The target was a DUF6702 family protein from Ekhidna sp., with the sequence: MRKLISILLLSSFYFGFGHDIKMAMFEIYEGKSGLEMTVTVDKEDFYSALSEEFPTKIQEHEIRDLAFEYLESRVSIKVNGACTSFSIHEIESGDLNIHLKGSLNLEVDNVQKVTISNTCMIDLFEDHDNIVKLRLNDRNRSFRMHRNRTSTEAIY

Its site, a group of strands and adjoining loops, was engaged by an 84-residue helical minibinder that began as: MRRLIEQAEILASLPDERLERLARQVFEAARSRGGVTEAELRAVREAAAESRREAEADPDAEEDGQAKILEALKKIKERSVREQ

The predicted pose of the binder on its target:
């Protein structure tokens, strides 16, 4: 009984010291000229992921291209059954987060199905969540992805 | 106070133990930085209610309903850090 209480107290103390919410946000939405995507990641966590993937010292002017290469290896998107590439056009470093802005390289008249595979940072952080938000066809849909659920599908 | 009672009610309403632990940690961290605002408590409460409705409607999508809870908690944490 006393040992169980001690374990519960230690667990509470432990959560008070660490990164308690490890979450990245991927938003795909209808923009002015097609489907756009934004990615929001924790700054420290994402720099750690880039450093593990690309062990050579990373220079500031390389960060956008390396971020794209990292995300391309971890994120796969299909629209209407067809694989769709994406591009990253901007990177913005805030105080706590990095914001990446990009677009999907496709022209499609009617989105009927989106399939997403996402393994961003789950190899480094066991409890990492990748939240995927789809804002398509006047609907907002959210998917919680993680180590045990790396693929999802939205049908319209 | 009223907000502490509301926090306890929200914690009791969360769908699993992991979310409860995360929310408790976020609420506690916010106390040293002015506490959780009424708007923030409302956002978490609404996300939890929506998660329950989605889980009841489609048990296979239960985890997707939790995404909004995680988003609301992340926003509270980020505001608390910025206000240091």
């Amino acid at each position: 009984m006393r040992k169980l209480i001690s374990i519960l107290l230690l667990s509470s103390f432990y959560f008070g010291f660490g990164h308690d919410i490890k979450m990245a946000m991927f938003e795909i939405y209808e923009g002015k000229s097609g489907l756009e995507m934004t990615v929001t990641v924790d700054k420290e966590d994402f720099y750690s992921a880039l450093s593990e993937e690309f062990p050579t010292k990373i220079q500031e002017h390389e960060i956008r291209d390396l971020a794209f290469e990292y995300l391309e290896s971890r994120v796969s998107i299909k629209v209407n059954g067809a694989c769709t590439s994406f591009s990253i056009h901007e990177i913005e470093s805030g105080d706590l987060n990095i914001h990446l802005k990009g677009s999907l390289n496709l022209e499609v008249d009617n989105v009927q199905k989106v399939t997403i595979s996402n393994t961003c940072m789950i190899d480094l952080f066991e409890d990492h969540d990748n939240i995927v938000k789809l804002r398509l066809n006047d609907r907002n849909r959210s998917f919680r992805m993680h180590r045990n659920r790396t693929s999802t599908e939205a049908i319209y | 106070m009223r907000r502490l009672i509301e926090q306890a009610e929200i914690l009791a309403s969360l769908p699993d133990e992991r979310l409860e632990r995360l929310a408790r940690q976020v609420f506690e961290a916010a106390r040293s930085r002015g506490g959780v605002t009424e708007a923030e408590l409302r956002a978490v409460r609404e996300a939890a209610a929506e998660s329950r409705r989605e889980a009841e409607a489609d048990p296979d999508a239960e985890e997707d309903g939790q995404a909004k809870i995680l988003e609301a908690l992340k926003k509270i944490k980020e505001r608390s850090v910025r206000e240091q």

The target's strands presented hydrophobic Met23, Met25 and Ile131, along with Asp129 and the segment from Arg139 to Arg144. Its loops contributed Asp20, Ile21, Asp95, Leu96 and Arg149. All structures and binding effects described here were predicted by computation, not measured. Below, replaced residues belong to the binder and their contact partners to the target.

## Round 1

The replacements p.Gln66Ser and p.Glu78Ala altered helix 4, where Gln66 hydrogen-bonded to target Arg144, and Glu78 to Asn97 while resting against Leu96. Predicted affinity fell. The binder shifted and both hydrogen bonds disappeared, probably because the shorter side chains could not reach.

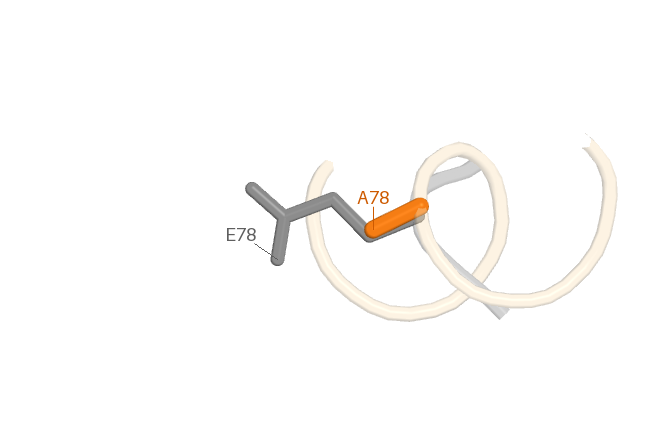
The p.Glu78Ala site, with the old binder laid onto the new pose (old side chain gray, new orange; target residues, blue elsewhere, are too distant to draw). Throughout, dashed lines are the polar contacts of just the one model drawn; only those that persist from model to model count as bonds in the text.

## Round 2

Again from the start, p.Ala67Trp and p.Lys68Gln changed helix 4 residues that lay against target Ile131 and grazed Ser142, respectively. The pair was predicted to be severely damaging. No reliable pose emerged; tryptophan may have been too bulky for the space alanine occupied.

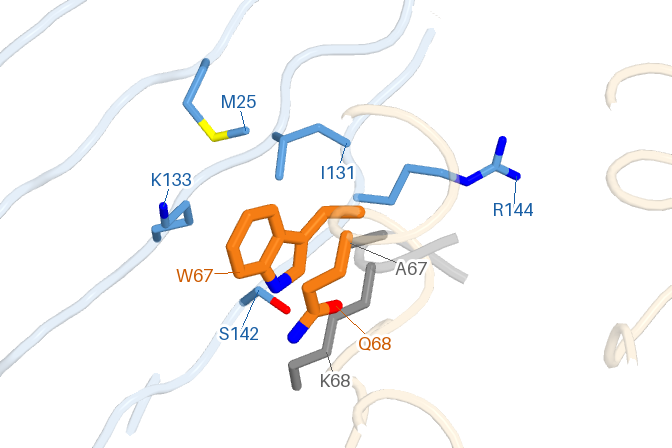
Replacements p.Ala67Trp and p.Lys68Gln, with target Ile131 and Ser142.

## Round 3

Next, p.Asp64Glu accompanied p.Ala67Asn, beside target Ile131. Binder Asp64 had contacted Phe143, the Arg144 backbone and Arg149. The variant was expected to be a weaker binder. In a shifted pose, Asn67 hydrogen-bonded to Ser142 and the Phe143 backbone, but Glu64 merely leaned on Ser142. Losing the aspartate's contacts plausibly outweighed the gains.

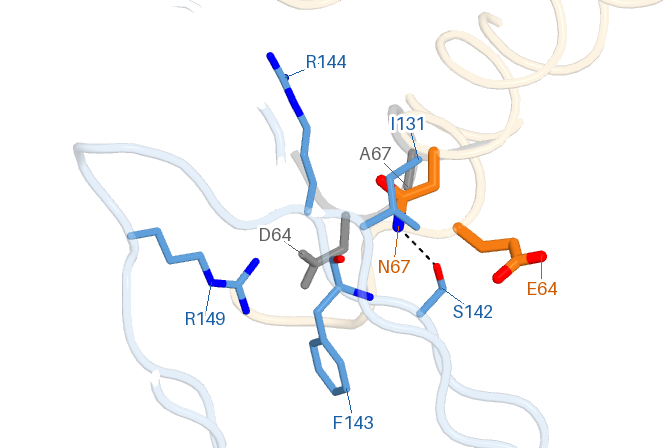
Replacements p.Asp64Glu and p.Ala67Asn, with target Ser142, Phe143 and Arg149.

## Round 4

In helix 2, p.Val26Leu changed a residue that brushed target Ile21; in helix 4, p.Ser80Val changed one without a lasting partner. Predicted affinity rose, and this became the running best. Val80 met Phe17, and although Leu26 still only brushed Ile21, binder Leu22 and Lys77 settled against it. Added nonpolar contact may explain the joint gain.

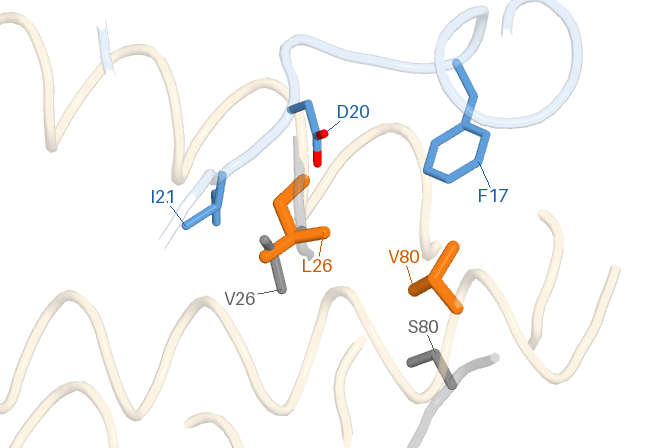
Replacements p.Val26Leu and p.Ser80Val, with target Phe17 and Ile21.

## Round 5

This round combined p.Arg18Glu and p.Gln84His. Arg18, in helix 2, formed a salt bridge with target Asp129 and a hydrogen bond to the Asp127 backbone; terminal Gln84 skimmed Phe13 and Tyr14. Predicted affinity fell sharply. The binder could not be placed confidently, perhaps because glutamate was repelled by the two aspartates.

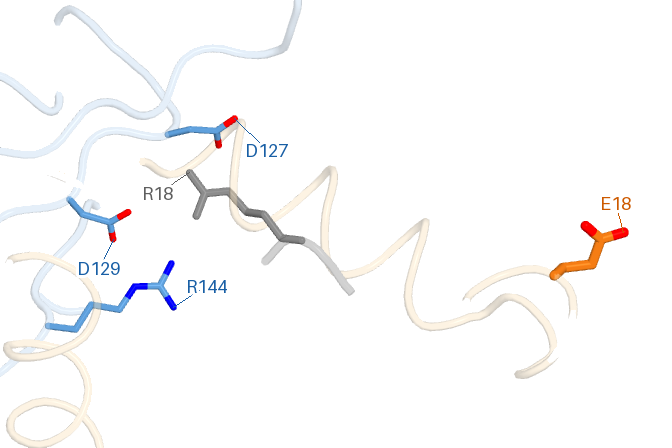
Replacement p.Arg18Glu, laid onto the earlier pose, with target Asp127, Asp129 and Arg144.

## Round 6

The same salt-bridging arginine underwent p.Arg18Gln, alongside p.Leu73Ile at a helix 4 position grazing target Ile21. The combination was predicted to be harmful. Gln18 hydrogen-bonded to Arg144 and Ile73 packed against Ile21, but these contacts apparently could not replace the charge pairing with Asp129.

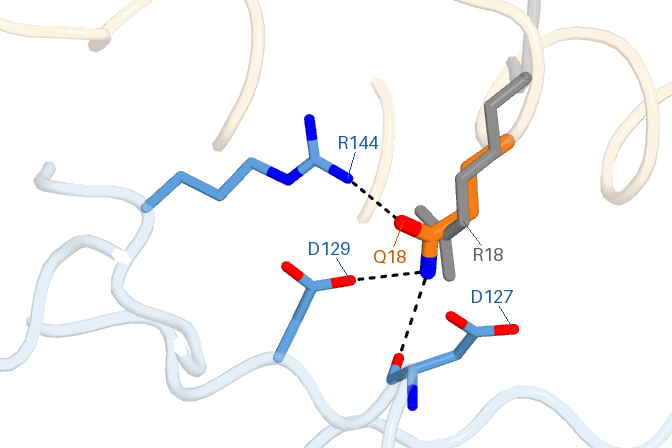
Replacement p.Arg18Gln, with target Asp127, Asp129 and Arg144.

## Round 7

Here p.Ala67Asn, facing target Ile131, was paired with p.Glu71Ile, one helical turn along, where glutamate touched Met25 and formed a salt bridge with Lys133. The pair was predicted to be advantageous and was carried forward. Asn67 kept the Ile131 contact and hydrogen-bonded to Ser142, while Ile71 lay across Met23 and Met25. A hydrophobic side chain probably suited those methionines, and the contrast with round 3 suggested that the accompanying replacement mattered.

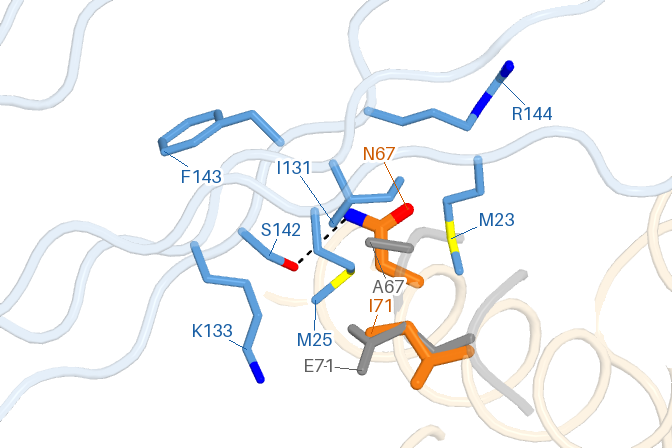
Replacements p.Ala67Asn and p.Glu71Ile, with target Met23, Met25 and Ser142.

## Round 8

Further along helix 4 came p.Ala72Leu and p.Lys77Gln. Ala72 had no consistent partner, whereas Lys77 paired with target Asp20 and hydrogen-bonded to the Ile21 backbone. The variant was expected to be a stronger binder and became the running best. Gln77 lost the salt bridge but kept the hydrogen bond and rested on Ile21; Leu72 stayed off the target. The contacts did not clearly explain the gain.

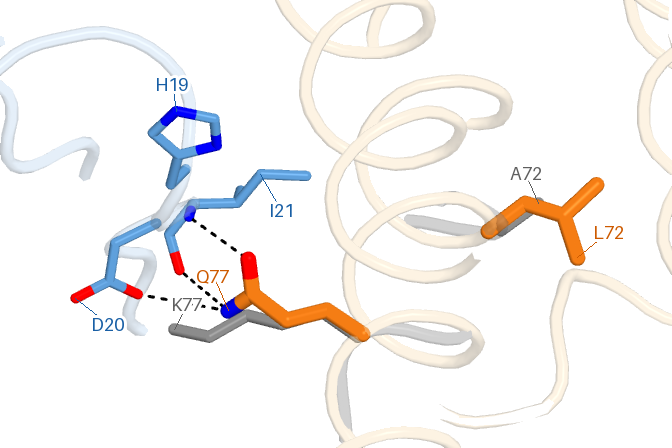
Replacements p.Ala72Leu and p.Lys77Gln, with target Asp20 and Ile21.

## Round 9

The replacements p.Lys74Phe and p.Gln77Leu changed two neighbours of target Ile21, with Lys74 also touching Met23. Predicted affinity fell. The binder moved, bringing Phe74 against Met23, Met25 and Asn97, and Leu77 against Leu96. Both positions left Ile21, whose backbone a leucine side chain cannot hydrogen-bond to, and this probably contributed.

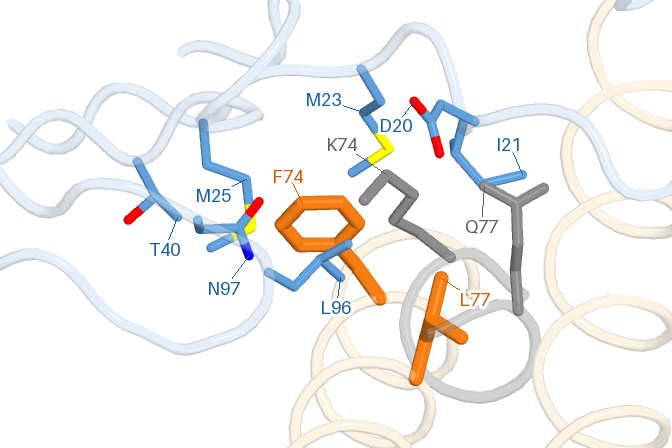
Replacements p.Lys74Phe and p.Gln77Leu, with target Ile21, Met23 and Leu96.

## Round 10

With p.Asn67Ala and p.Gln77Phe, the amides hydrogen-bonded to target Ser142 and the Ile21 backbone were exchanged. This was predicted to be very harmful. Ala67 touched Ile131 and Ser142, and Phe77 touched Phe17, Gly18 and Ile21. Nonpolar packing seemingly compensated poorly for the two hydrogen bonds.

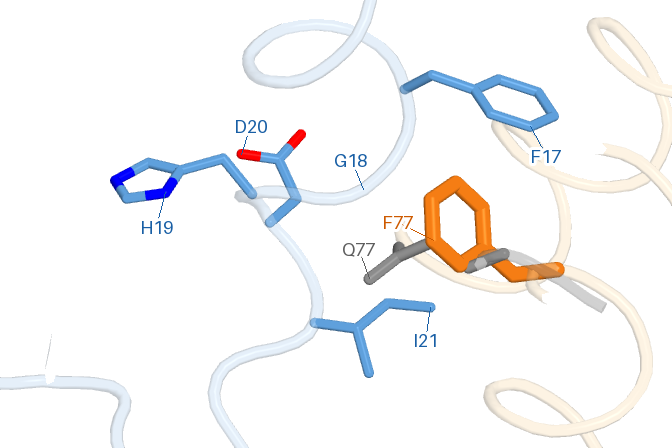
Replacement p.Gln77Phe, with target Phe17, Gly18 and Ile21.

## Round 11

At opposite ends of helix 4, p.Asp60Trp changed a residue lacking stable contacts and p.Arg82Asn changed the salt-bridge partner of target Asp95. A weaker binder was predicted. Trp60 only grazed Arg139 and Arg141, while Asn82 rested on Leu96. The missing salt bridge was a likely cause.

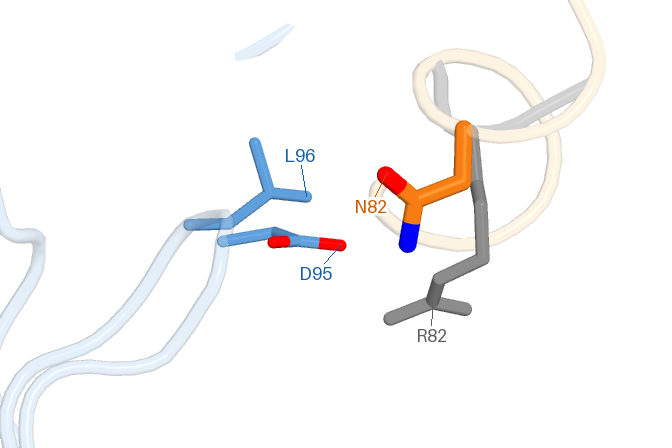
Replacement p.Arg82Asn, with target Asp95 and Leu96 and the old binder laid onto the new pose.

## Round 12

Two charges were reversed by p.Glu78Arg and p.Arg82Glu. Glu78 had engaged target Leu96 and Asn97, and Arg82 had engaged Asp95. Predicted affinity fell steeply. Arg78 scarcely reached Leu96 and Glu82 held no partner, suggesting that this region preferred the original arrangement, with a positive charge facing Asp95.

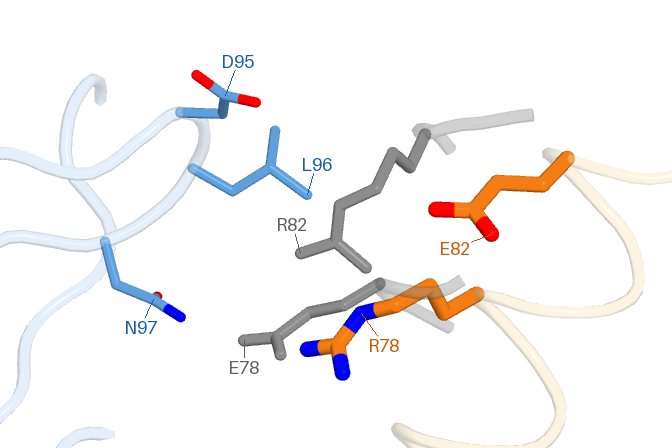
Replacements p.Glu78Arg and p.Arg82Glu, with target Asp95, Leu96 and Asn97.

## Round 13

Side-chain length changed by one carbon in both p.Glu63Asp and p.Asn67Gln. Glu63 had contacted target Phe143, the Arg144 backbone and Arg149, while Asn67 hydrogen-bonded to Ser142. The pair was predicted to be highly damaging. Asp63 disengaged, and Gln67 lay against Ile131, Ser142 and Arg144 without the hydrogen bond. These polar contacts appeared to require precise reach.

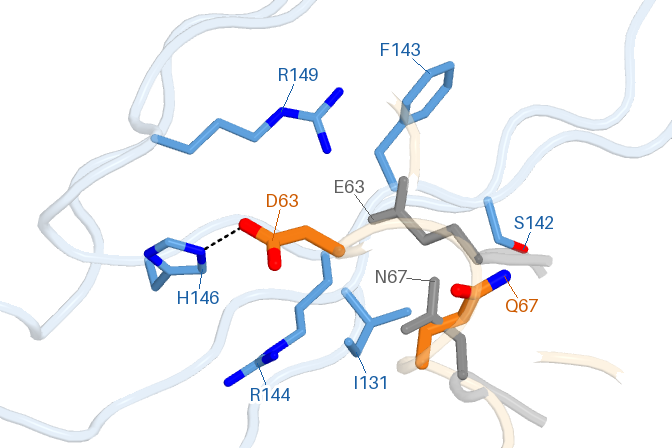
Replacements p.Glu63Asp and p.Asn67Gln, with target Ser142, Arg144 and Arg149.

## Round 14

The partners of target Ser142 and Ile21 were changed through p.Asn67Gly and p.Gln77Phe. The result was expected to be a much weaker binder. In an altered pose, Gly67 hardly met Ile131 and Arg144, and Phe77 lay against Tyr14 and Phe17. Both hydrogen bonds were lost, and glycine may also have loosened the helix.

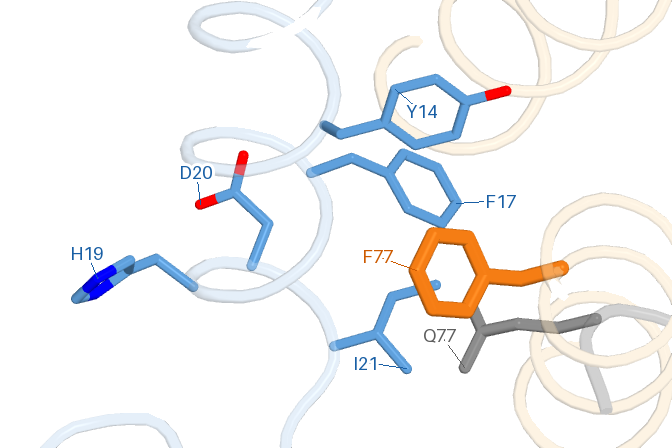
Replacement p.Gln77Phe, with target Tyr14, Phe17 and Ile21.

## Round 15

The reversion p.Ile71Glu, over target Met23 and Met25, came with p.Gln77Phe, beside Ile21. Predicted affinity fell greatly. Glu71 regained the Lys133 salt bridge but lost Met23 and approached the like-charged Glu27. Phe77 left Ile21 for Phe17 and Gly18. Repulsion and the lost backbone hydrogen bond could both have contributed.

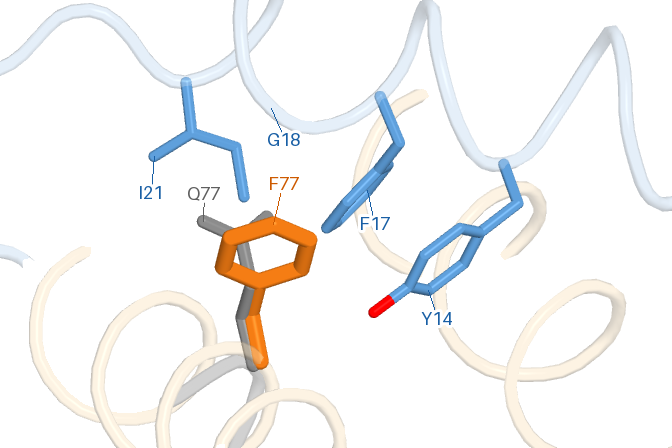
Replacement p.Gln77Phe, with target Phe17, Gly18 and Ile21 and the old binder laid onto the new pose.

## Round 16

In helix 4, p.Asp64Pro and p.Leu70Ile changed an aspartate hydrogen-bonded to target Ser142 and a leucine resting on Met23. They were predicted to be strongly harmful. Ile70 reached Met23, Asp129, Ile131 and Arg144, but Pro64 only skimmed Ser142. Proline could not keep the hydrogen bonds and may have distorted the helix.

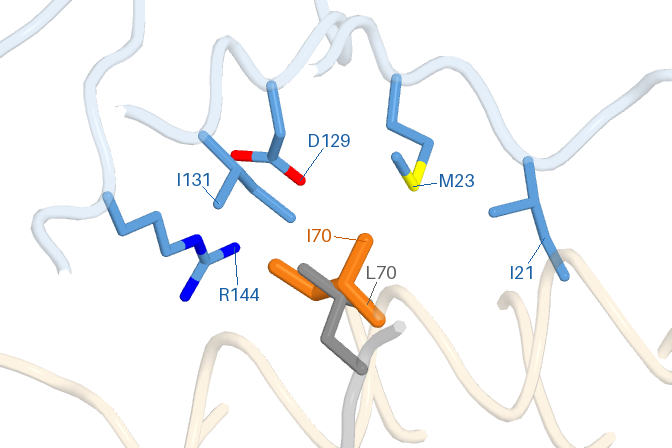
Replacement p.Leu70Ile, with target Met23, Asp129, Ile131 and Arg144.

## Round 17

The replacements p.Leu26Lys and p.Arg82Pro affected a leucine by then free of steady contacts and the arginine paired with target Asp95. Predicted affinity fell. Lys26 reached Ile21, but Pro82 had no lasting partner and binder Val81 lost Leu96. Proline probably disturbed the helix end as well as removing the salt bridge.

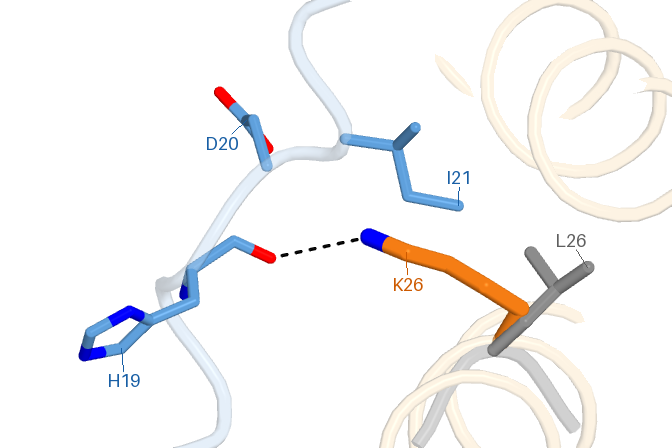
Replacement p.Leu26Lys, with target His19, Asp20 and Ile21.

## The resulting design

The overall best came from round 8 and was expected to be a far stronger binder than the start. It carried p.Val26Leu, p.Ala67Asn, p.Glu71Ile, p.Ala72Leu, p.Lys77Gln and p.Ser80Val: MRRLIEQAEILASLPDERLERLARQLFEAARSRGGVTEAELRAVREAAAESRREAEADPDAEEDGQNKILILLKKIQERVVREQ

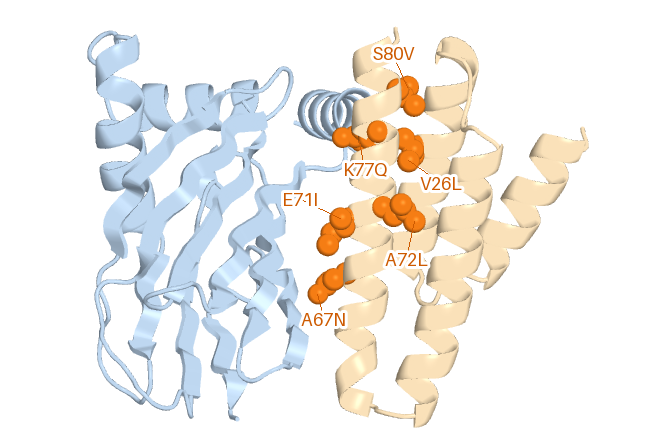
The whole complex, with the target pale blue, the binder pale orange and the replaced side chains as orange spheres.

Because replacements came in pairs, preferences at single positions remained inferences. The predictions favored an interface carried mainly by binder helix 4, with Leu70, Ile71 and the long side chain of Lys74 covering the hydrophobic patch of target Ile21, Met23 and Met25. Around this they favored polar side chains of suitable length: Glu63 for target Arg149, Asp64 and Asn67 for Ser142, Gln77 for the Ile21 backbone, and Glu78 for Asn97. Binder Arg18 and Arg82 supplied positive charges opposite target Asp129 and Asp95. The predictions disfavored designs that removed those charges, put hydrophobic residues at 77, placed tryptophan or glycine at 67, or introduced proline into helix 4.